The target was a CHAD domain-containing protein from Desulfosarcina ovata subsp. sediminis.

Target sequence: MATDEITETRQRLRQLSSLSKQSWIDKKLRADLHEMRFRKAIKLALLMLQRRLESGVDGPFDPVISRKLDAISVLLND

Starting antibody Fv, with heavy (HC) and light (LC) chains each numbered sequentially: VH: QVQLVQSGAEVKKPGASVKVSCKASGYTFILYRIHWVRQAPGQRPEWMGWINPLEGNTKYSQKFQDRVNLTRDTSASTVFMELINLRFEDTAIYYCIRKSVGMPWGQGTLVTVSS VL: EIVLTQSPLSLPVTLGQPASISCRSSQDLVDSKGNIQLNWFQQRPGQSPRRLIYKASNRVSGVPDRFSGSGSGTDFTLRISRVEAEDIGVYYCMQDLQEPWTFGQGTRLEIK

Predicted complex (target, then binder):
């Protein structure tokens, strides 16, 4: 069975959470892991929203929300 | 109003490549996957693959995976389909489709492969 | 891959009369949530396909109520209660349970 994007992202988020608990991690590495976990959590939320919208009735276009989501997308891909 | 507007018709020789654009408007671009299908004259549509604009990741039909490349430009709300090493049997109308209940299709792009 | 087989492939009808198109799948189309992932598309001459029915029986918003879908298991039907001139075209069933998406052969609806 193929693993879907949501399941894969959850698995990676669990891996990052496990690494963040290791006692050997210094302050700099812990901050980097925290940022990576934050980005993955946002990605997971957006993938879940995407799945819901694809299976639901199309909503009206909202340019304010669209611009905010575009900015988040740029942040996730830098 | 959701729209998918594709680039114009192309005539290509065997062995060349083609890149078709699909500009999306009327919705939040990153929240819906874009699929590509093609329809040869008198034939049923044939699925080629999808791109998720959120991160640009893709999935391809096994038939096309060695020859198709899907990309996107988020700032232009545009998806691109490139097909390389064109053959006569690649002559078809190529469509982009937004994955959703309404499942809107682009207007189609005729690609003709002839010598 | 899931194979979809339509019948008839050509369907001449008289305006105002009903029409029925069958689609048979090579396997059950029910997903893990119990939804039947069978769709019907209309392709008018010279136009892109338009989705009419999703999940076997749900009309897409804006599709006239003379179109209805039904079926279960591997046998599905698109019904037009009263054919109008604008209904001329090719009708496809399609499954999106699995990738690749697959389409039926199409049924050409023509006026007698």
């Amino acid at each position: 069975m193929a693993t879907d994007e949501i399941t894969e992202t959850r698995q990676r988020l669990r891996q990052l959470s496990s690494l963040s608990k290791q006692s050997w991690i210094d302050k700099k590495l812990r901050a980097d892991l925290h940022e990576m976990r934050f980005r993955k959590a946002i990605k997971l939320a957006l993938l879940m929203l995407q799945r819901r919208l694809e299976s639901g009735v199309d909503g009206p276009f909202d340019p304010v929300i669209s611009r905010k989501l575009d900015a988040i997308s740029v942040l996730l891909n830098d | 109003q959701v729209q998918l507007v594709q680039s114009g018709a192309e005539v290509k020789k065997p062995g060349a490549s083609v890149k078709v654009s699909c500009k999306a408007s009327g919705y939040t671009f990153i929240l819906y996957r874009i699929h590509w299908v093609r329809q040869a004259p008198g034939q049923r549509p044939e699925w080629m693959g999808w791109i998720n604009p959120l991160e640009g990741n893709t999935k391809y039909s096994q038939k096309f995976q060695d020859r198709v490349n899907l990309t996107r430009d988020t700032s232009a709300s545009t998806v691109f389909m490139e097909l390389i090493n064109l053959r006569f049997e690649d002559t078809a109308i190529y469509y982009c489709i937004r994955k959703s209940v309404g499942m809107p299709w682009g207007q189609g792009t005729l690609v003709t492969v002839s010598s | 891959e899931i194979v979809l087989t339509q019948s008839p492939l050509s369907l001449p009808v008289t305006l105002g009369q009903p029409a029925s198109i069958s689609c048979r799948s090579s396997q059950d189309l029910v997903d893990s949530k119990g939804n039947i992932q069978l769709n019907w598309f209309q392709q008018r001459p010279g136009q892109s396909p338009r989705r009419l029915i999703y999940k076997a029986s749900n009309r897409v918003s804006g599709v006239p109520d003379r179109f209805s879908g039904s079926g279960s298991g591997t046998d599905f039907t698109l019904r037009i209660s009263r054919v109008e001139a604008e209904d001329i075209g090719v009708y496809y069933c399609m499954q999106d349970l699995q990738e690749p998406w697959t389409f039926g052969q199409g049924t050409r609806l023509e006026i007698k």

All structures and binding outcomes here were computed, and none was tested by experiment.

## Design 1

HC R33M/R98K/K99R underperformed the starting design in silico. HC Arg33 had made a salt bridge and a backbone hydrogen bond to target Glu54, whereas neutral methionine only grazed it. Lysine at HC 98 kept the charge but lost arginine's salt bridge to target Asp58. HC Arg99 still lay against Glu54, though HC Tyr32 no longer did. The broken charge pairs were the likeliest cost.

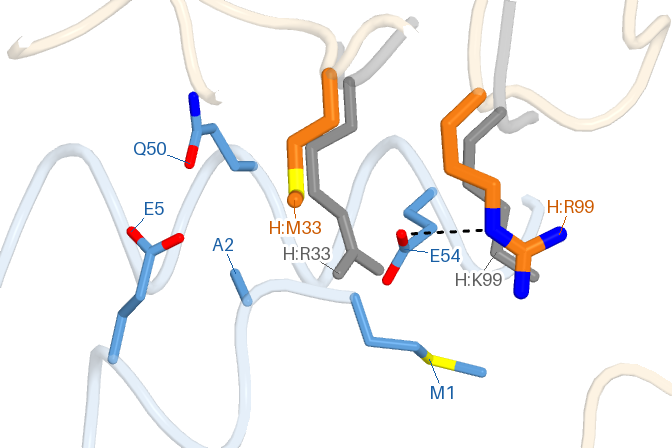
HC R33M and K99R near target Glu5, Gln50 and Glu54, with old side chains gray, new ones orange and target residues blue. Here and below, any dashes link polar atoms that lie close in one sampled model; a bond that most other predictions lack is treated as absent in the text.

## Design 2

With HC E55D/N57G, predicted affinity rose, making this the running best. In CDR-H2, the shorter HC Asp55 kept the salt bridge to target Lys43 but sat near the like charge of target Glu5. HC Gly57 gave up asparagine's hydrogen bond to Glu5. Both changes looked unfavorable, so the contacts did not explain the gain.

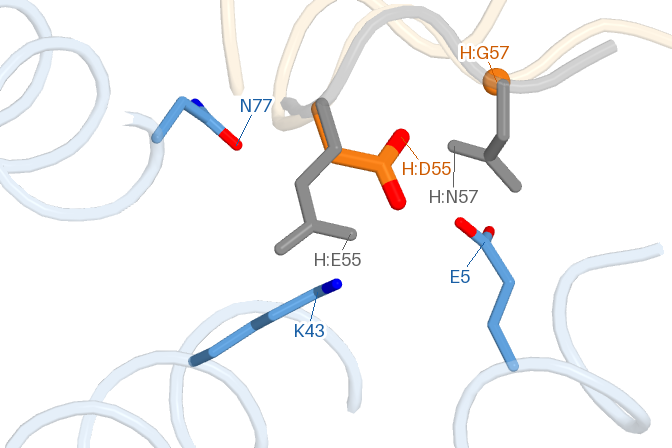
HC E55D and N57G near target Glu5, Lys43 and Asn77.

## Design 3

HC Y32F/W50E/D55S left predicted affinity about level, and the running best stood. HC Phe32 covered target Leu53 and Glu54 as tyrosine had, suggesting that the hydroxyl was dispensable. Neither residue at HC 50 engaged the target. HC Ser55 lost the salt bridge to target Lys43 but replaced repulsion from target Glu5 with a hydrogen bond, possibly an even trade.

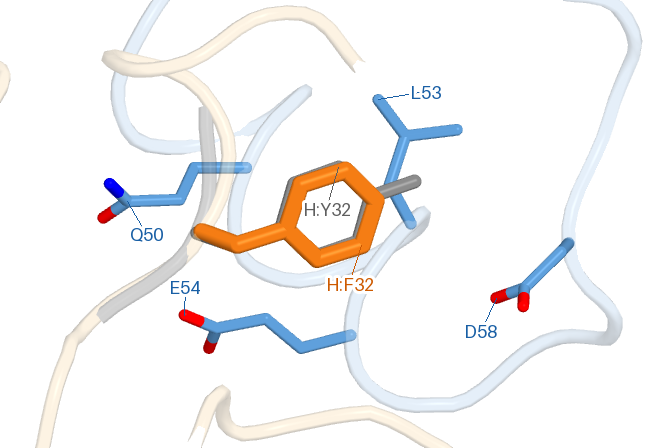
HC Y32F beside target Leu53 and Glu54.

## Design 4

HC I30V/L31I brought a predicted loss against the running best. In CDR-H1, HC Val30 kept isoleucine's contacts, adding target Leu69 and a backbone hydrogen bond to target Asp70. HC Ile31 retained target Leu49 and Leu53 and also reached Leu46 and Gln50. Broader contact therefore did not mean a better design, and the reason for the loss was unclear.

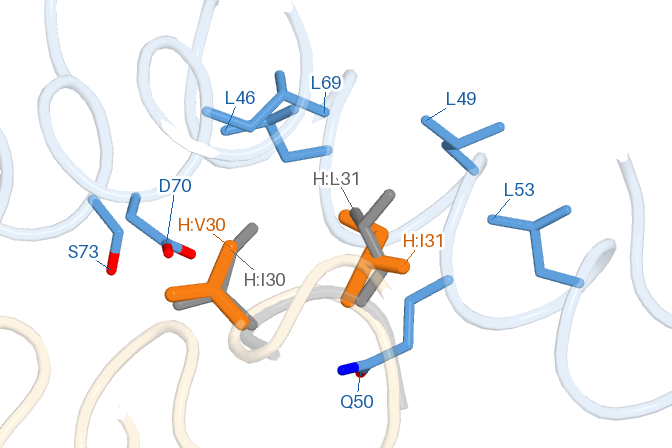
HC I30V and L31I among target Leu49, Gln50, Leu53, Leu69 and Asp70.

## Design 5

Predicted affinity fell sharply with HC F29L/Y32W. HC Trp32 kept tyrosine's contacts and added a hydrogen bond to the backbone of target Leu53. HC Phe29 had only brushed target Asp70, and leucine made no lasting contact, while framework HC Thr74 also lost Asp70. Phenylalanine here commonly supports CDR-H1 from within, so its removal may have reshaped the loop, although tryptophan's bulk could also have been responsible.

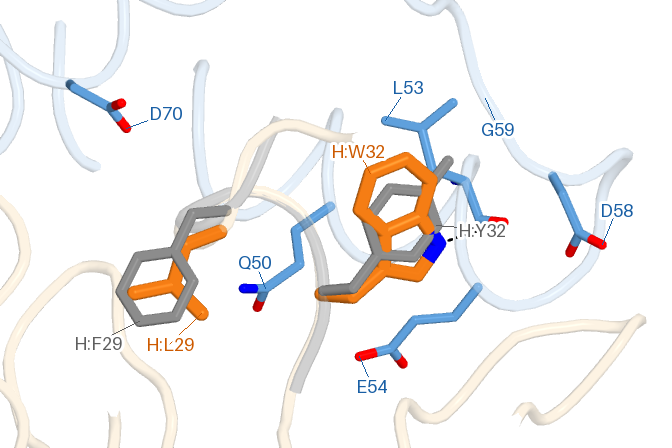
HC F29L and Y32W near target Leu53, Glu54 and Asp70.

## Design 6

HC L31R/Y32F/S100L underperformed the running best by a wide margin in silico. The binder could not be placed reliably, leaving no new contacts to read. HC Leu31 had rested against target Leu49 and Leu53, a hydrophobic patch likely to disfavor arginine's charge. Y32F had been tolerated in design 3, but the larger side chain at HC 100, on the interface's edge, remained another suspect.

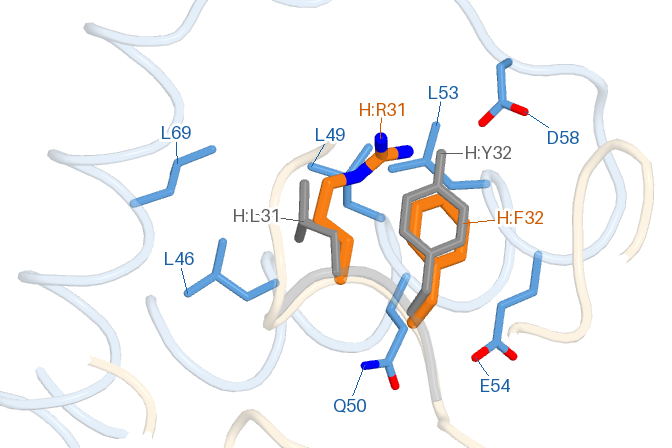
HC L31R and Y32F overlaid on the earlier design's pose, near target Leu49, Leu53 and Glu54.

## Design 7

HC G26Y/G57V/K99F outperformed the running best in silico and took its place. HC Tyr26 settled against target Phe61, which glycine had scarcely reached, and HC Val57 established contact with target Glu5. HC Phe99 lay against target Glu54, as lysine had. HC Ile30 also gained a backbone hydrogen bond to target Asp70. Added nonpolar surface plausibly helped, though no single edit could be credited.

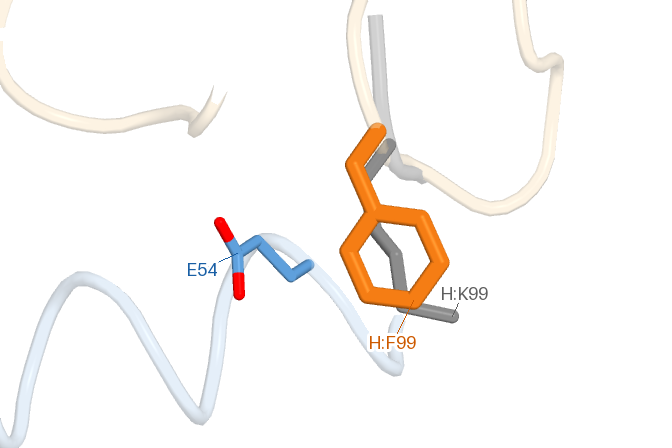
HC K99F beside target Glu54.

## Design 8

A large predicted loss followed HC T28Q/L31I. HC Thr28 had hydrogen-bonded to target Ser66; the longer glutamine still touched Ser66 and Leu69 but lost that bond. HC Ile31 traded target Leu49 for Leu69 and a backbone hydrogen bond to Gln50, while HC Ile30 let go of target Asp70. L31I had now appeared in two losses, hinting that branching close to the backbone suited this position poorly.

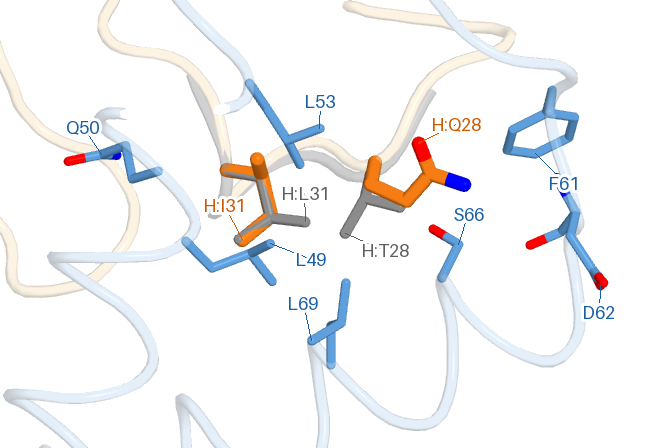
HC T28Q and L31I near target Leu49, Leu53, Ser66 and Leu69.

## Design 9

HC I30F/V57N lowered predicted affinity steeply. HC Phe30 reached target Leu46 and Leu69 but lost the backbone hydrogen bond to Asp70, while HC Asn57 regained its original bond to target Glu5. Elsewhere, HC Tyr26 left target Phe61, and HC Thr74 left target Asp70 and Val74. The bulky ring may have shifted the binder away from these outer contacts.

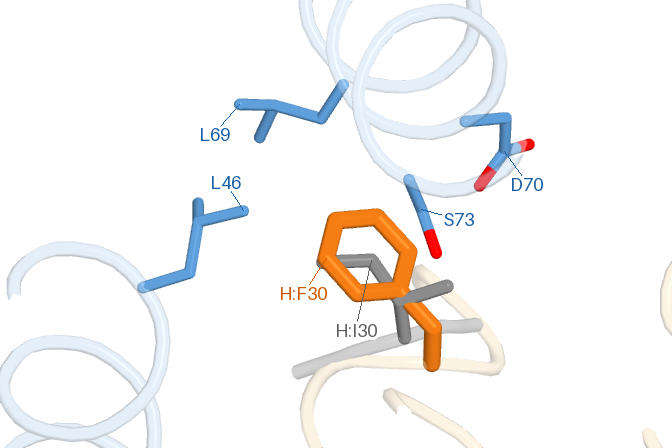
HC I30F among target Leu46, Leu69, Asp70 and Ser73.

## Design 10

In silico, HC F29Y/D55G/S100D fell far short of the running best. HC Gly55 lost the salt bridge to target Lys43, without the compensating bond serine had made. HC Asp100 put negative charge near target Glu54, and HC Tyr29 made no stable contact. LC Lys55 gained a hydrogen bond to the backbone of target Ser55, but HC Tyr26 and Ile30 lost target Phe61 and Asp70, respectively, again suggesting a disturbed CDR-H1.

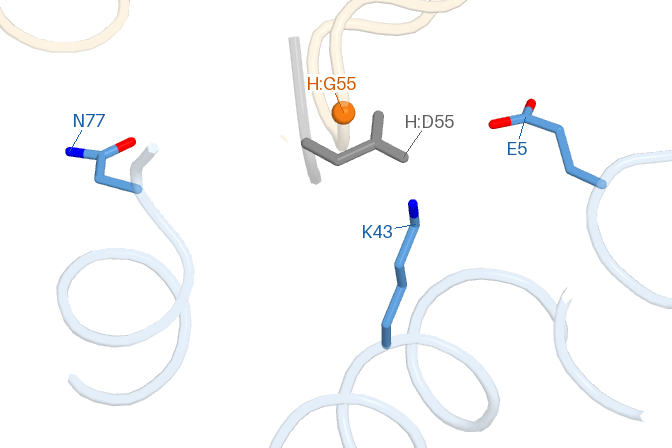
HC D55G near target Glu5, Lys43 and Asn77.

## Design 11

HC Y27S/T28W/R98D produced a heavy predicted loss, with no dependable binding pose. HC Tyr27 had been marginal to the interface, but tryptophan at HC 28 removed the hydroxyl that bonded to target Ser66. Aspartate at HC 98 reversed the charge that had paired with target Asp58, probably turning attraction into repulsion.

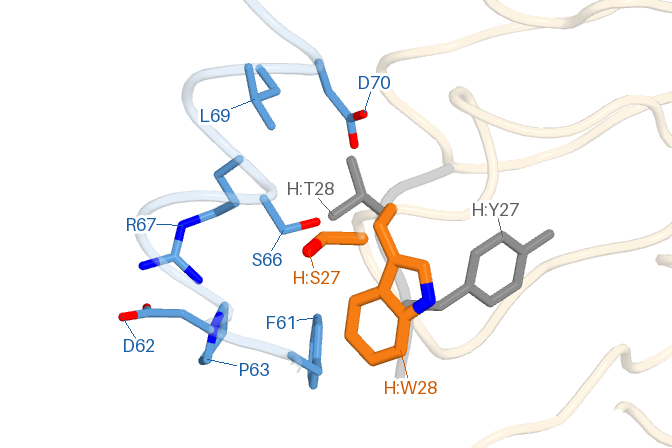
HC Y27S and T28W overlaid on the earlier design's pose, near target Phe61, Ser66 and Leu69.

## Design 12

Predicted affinity dropped markedly with HC R98D/S100G, and the modelled binding position was again uncertain. HC Ser100 had only skimmed target Glu54 and Asp58, whereas HC Arg98 had held a salt bridge to Asp58. The charge reversal shared with design 11 was the stronger suspect, though glycine could also have loosened CDR-H3.

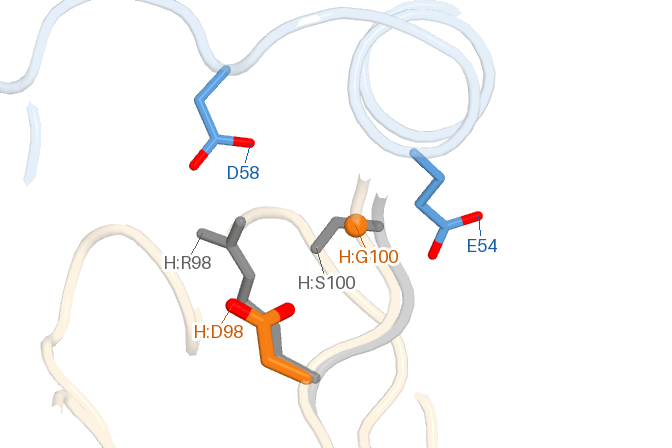
HC R98D and S100G overlaid on the earlier design's pose, near target Glu54 and Asp58.

## Design 13

HC Y26F/R33H/R98N underperformed badly in silico and yielded no trustworthy complex. HC Phe26 retained a ring that might still have met target Phe61. However, HC His33 and Asn98 were shorter than arginine and largely or wholly uncharged, making them poor substitutes opposite target Glu54 and Asp58. As in design 1, replacing both arginines accompanied a loss.

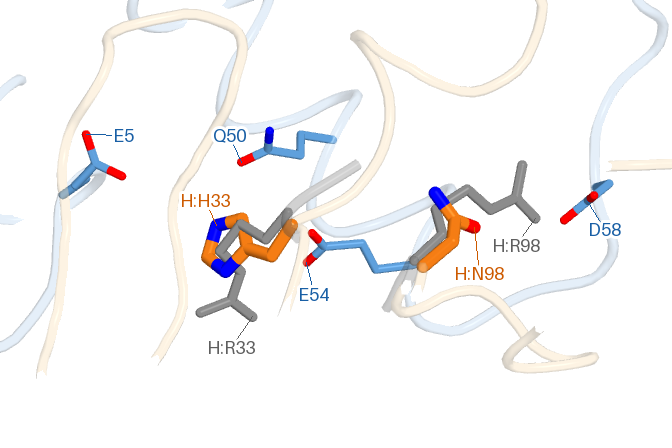
HC R33H and R98N overlaid on the earlier design's pose, near target Glu54 and Asp58.

## Design 14

For HC Y26F/Y27L/S100L, the predicted loss was large. HC Phe26 no longer held target Phe61, while HC Leu27 met target Pro63 and Arg67, which tyrosine had not. HC Leu31 picked up target Phe61 and Leu69, and HC Thr28 lost its bond to target Ser66. HC Leu100 merely grazed target Leu53. The changed partners suggested that CDR-H1 had slid into a less favorable position.

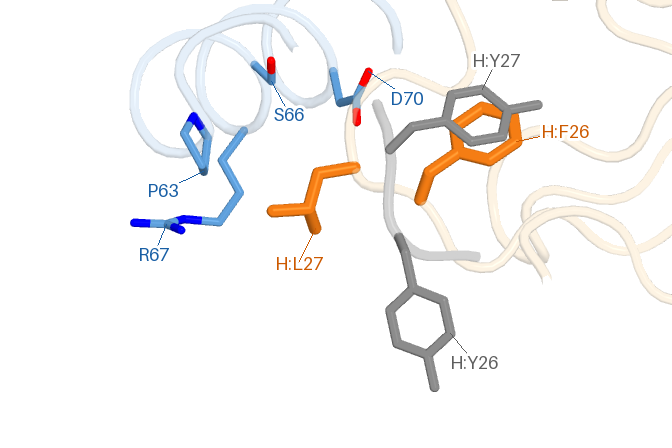
HC Y26F and Y27L near target Pro63, Ser66 and Arg67, with the old binder overlaid on the new pose.

## Design 15

Predicted affinity fell with HC L31M/N52T/L54I. HC Met31 and Ile54 preserved their predecessors' contacts, adding target Leu46 and Gln50, respectively. The shorter HC Thr52, however, lost asparagine's hydrogen bonds to target Glu5 and Gln50, and HC Ile30 lost its backbone bond to Gln50. The extra packing apparently did not make up for this weakened polar network.

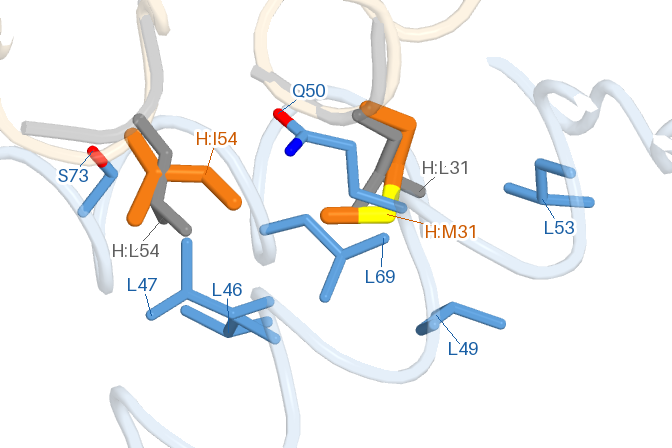
HC L31M and L54I among target Leu46, Leu47, Leu49, Gln50 and Leu53.

## Design 16

HC F29L/N52T/F99M gave a large predicted loss, and no pose could be assigned with confidence. Methionine replaced the ring that had lain against target Glu54. The other edits had each appeared in earlier losses, so weaker support for CDR-H1 and missing hydrogen bonds to target Glu5 and Gln50 may have combined.

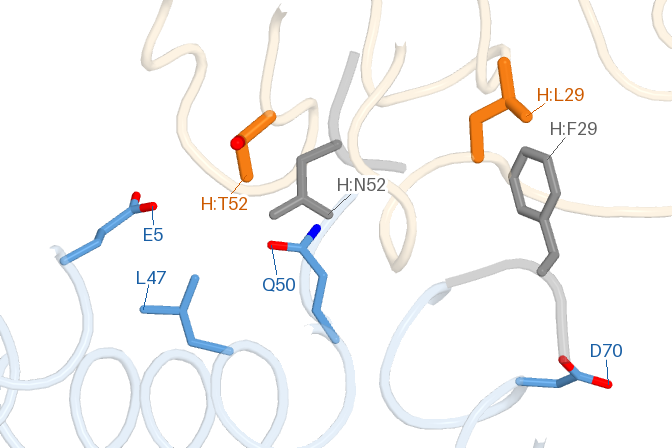
HC F29L and N52T near target Glu5, Gln50 and Asp70.

## What the predictions favored

Design 7 was the overall best, carrying HC G26Y/E55D/N57V/K99F relative to the start. Its predicted gain over the start was large, and its interface was modelled with moderate confidence.

Final sequence: VH: QVQLVQSGAEVKKPGASVKVSCKASYYTFILYRIHWVRQAPGQRPEWMGWINPLDGVTKYSQKFQDRVNLTRDTSASTVFMELINLRFEDTAIYYCIRFSVGMPWGQGTLVTVSS VL: EIVLTQSPLSLPVTLGQPASISCRSSQDLVDSKGNIQLNWFQQRPGQSPRRLIYKASNRVSGVPDRFSGSGSGTDFTLRISRVEAEDIGVYYCMQDLQEPWTFGQGTRLEIK

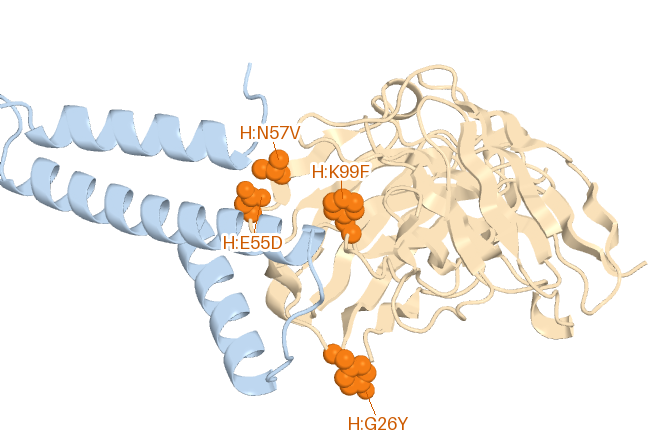
The final complex, with the target pale blue, the binder pale orange and side chains that differ from the start as orange spheres.

The HC carried the modelled interface. Because edits always came in groups, the preferences at individual positions remained inferences.

The predictions favored arginines at HC 33 and 98, facing target Glu54 and Asp58. Along the target's leucine-rich helix, they favored leucine at HC 31 and 54 and tyrosine or phenylalanine at HC 32, with isoleucine at HC 30 beside target Asp70 and Ser73. Hydrogen bonds came from HC Thr28 to target Ser66 and from HC Asn52 to target Glu5 and Gln50. At HC 55, either aspartate pairing with target Lys43 or serine bonding to Glu5 appeared acceptable. The best design also set HC Tyr26 against target Phe61, HC Val57 against target Glu5 and HC Phe99 against target Glu54.

The changes to avoid were replacing either arginine, putting charge at HC 31, adding bulk at HC 28 or 30, and shortening HC Asn52. HC Phe29 and Ser100 were also best left alone: they made little contact, yet every design that altered either suffered a large predicted loss.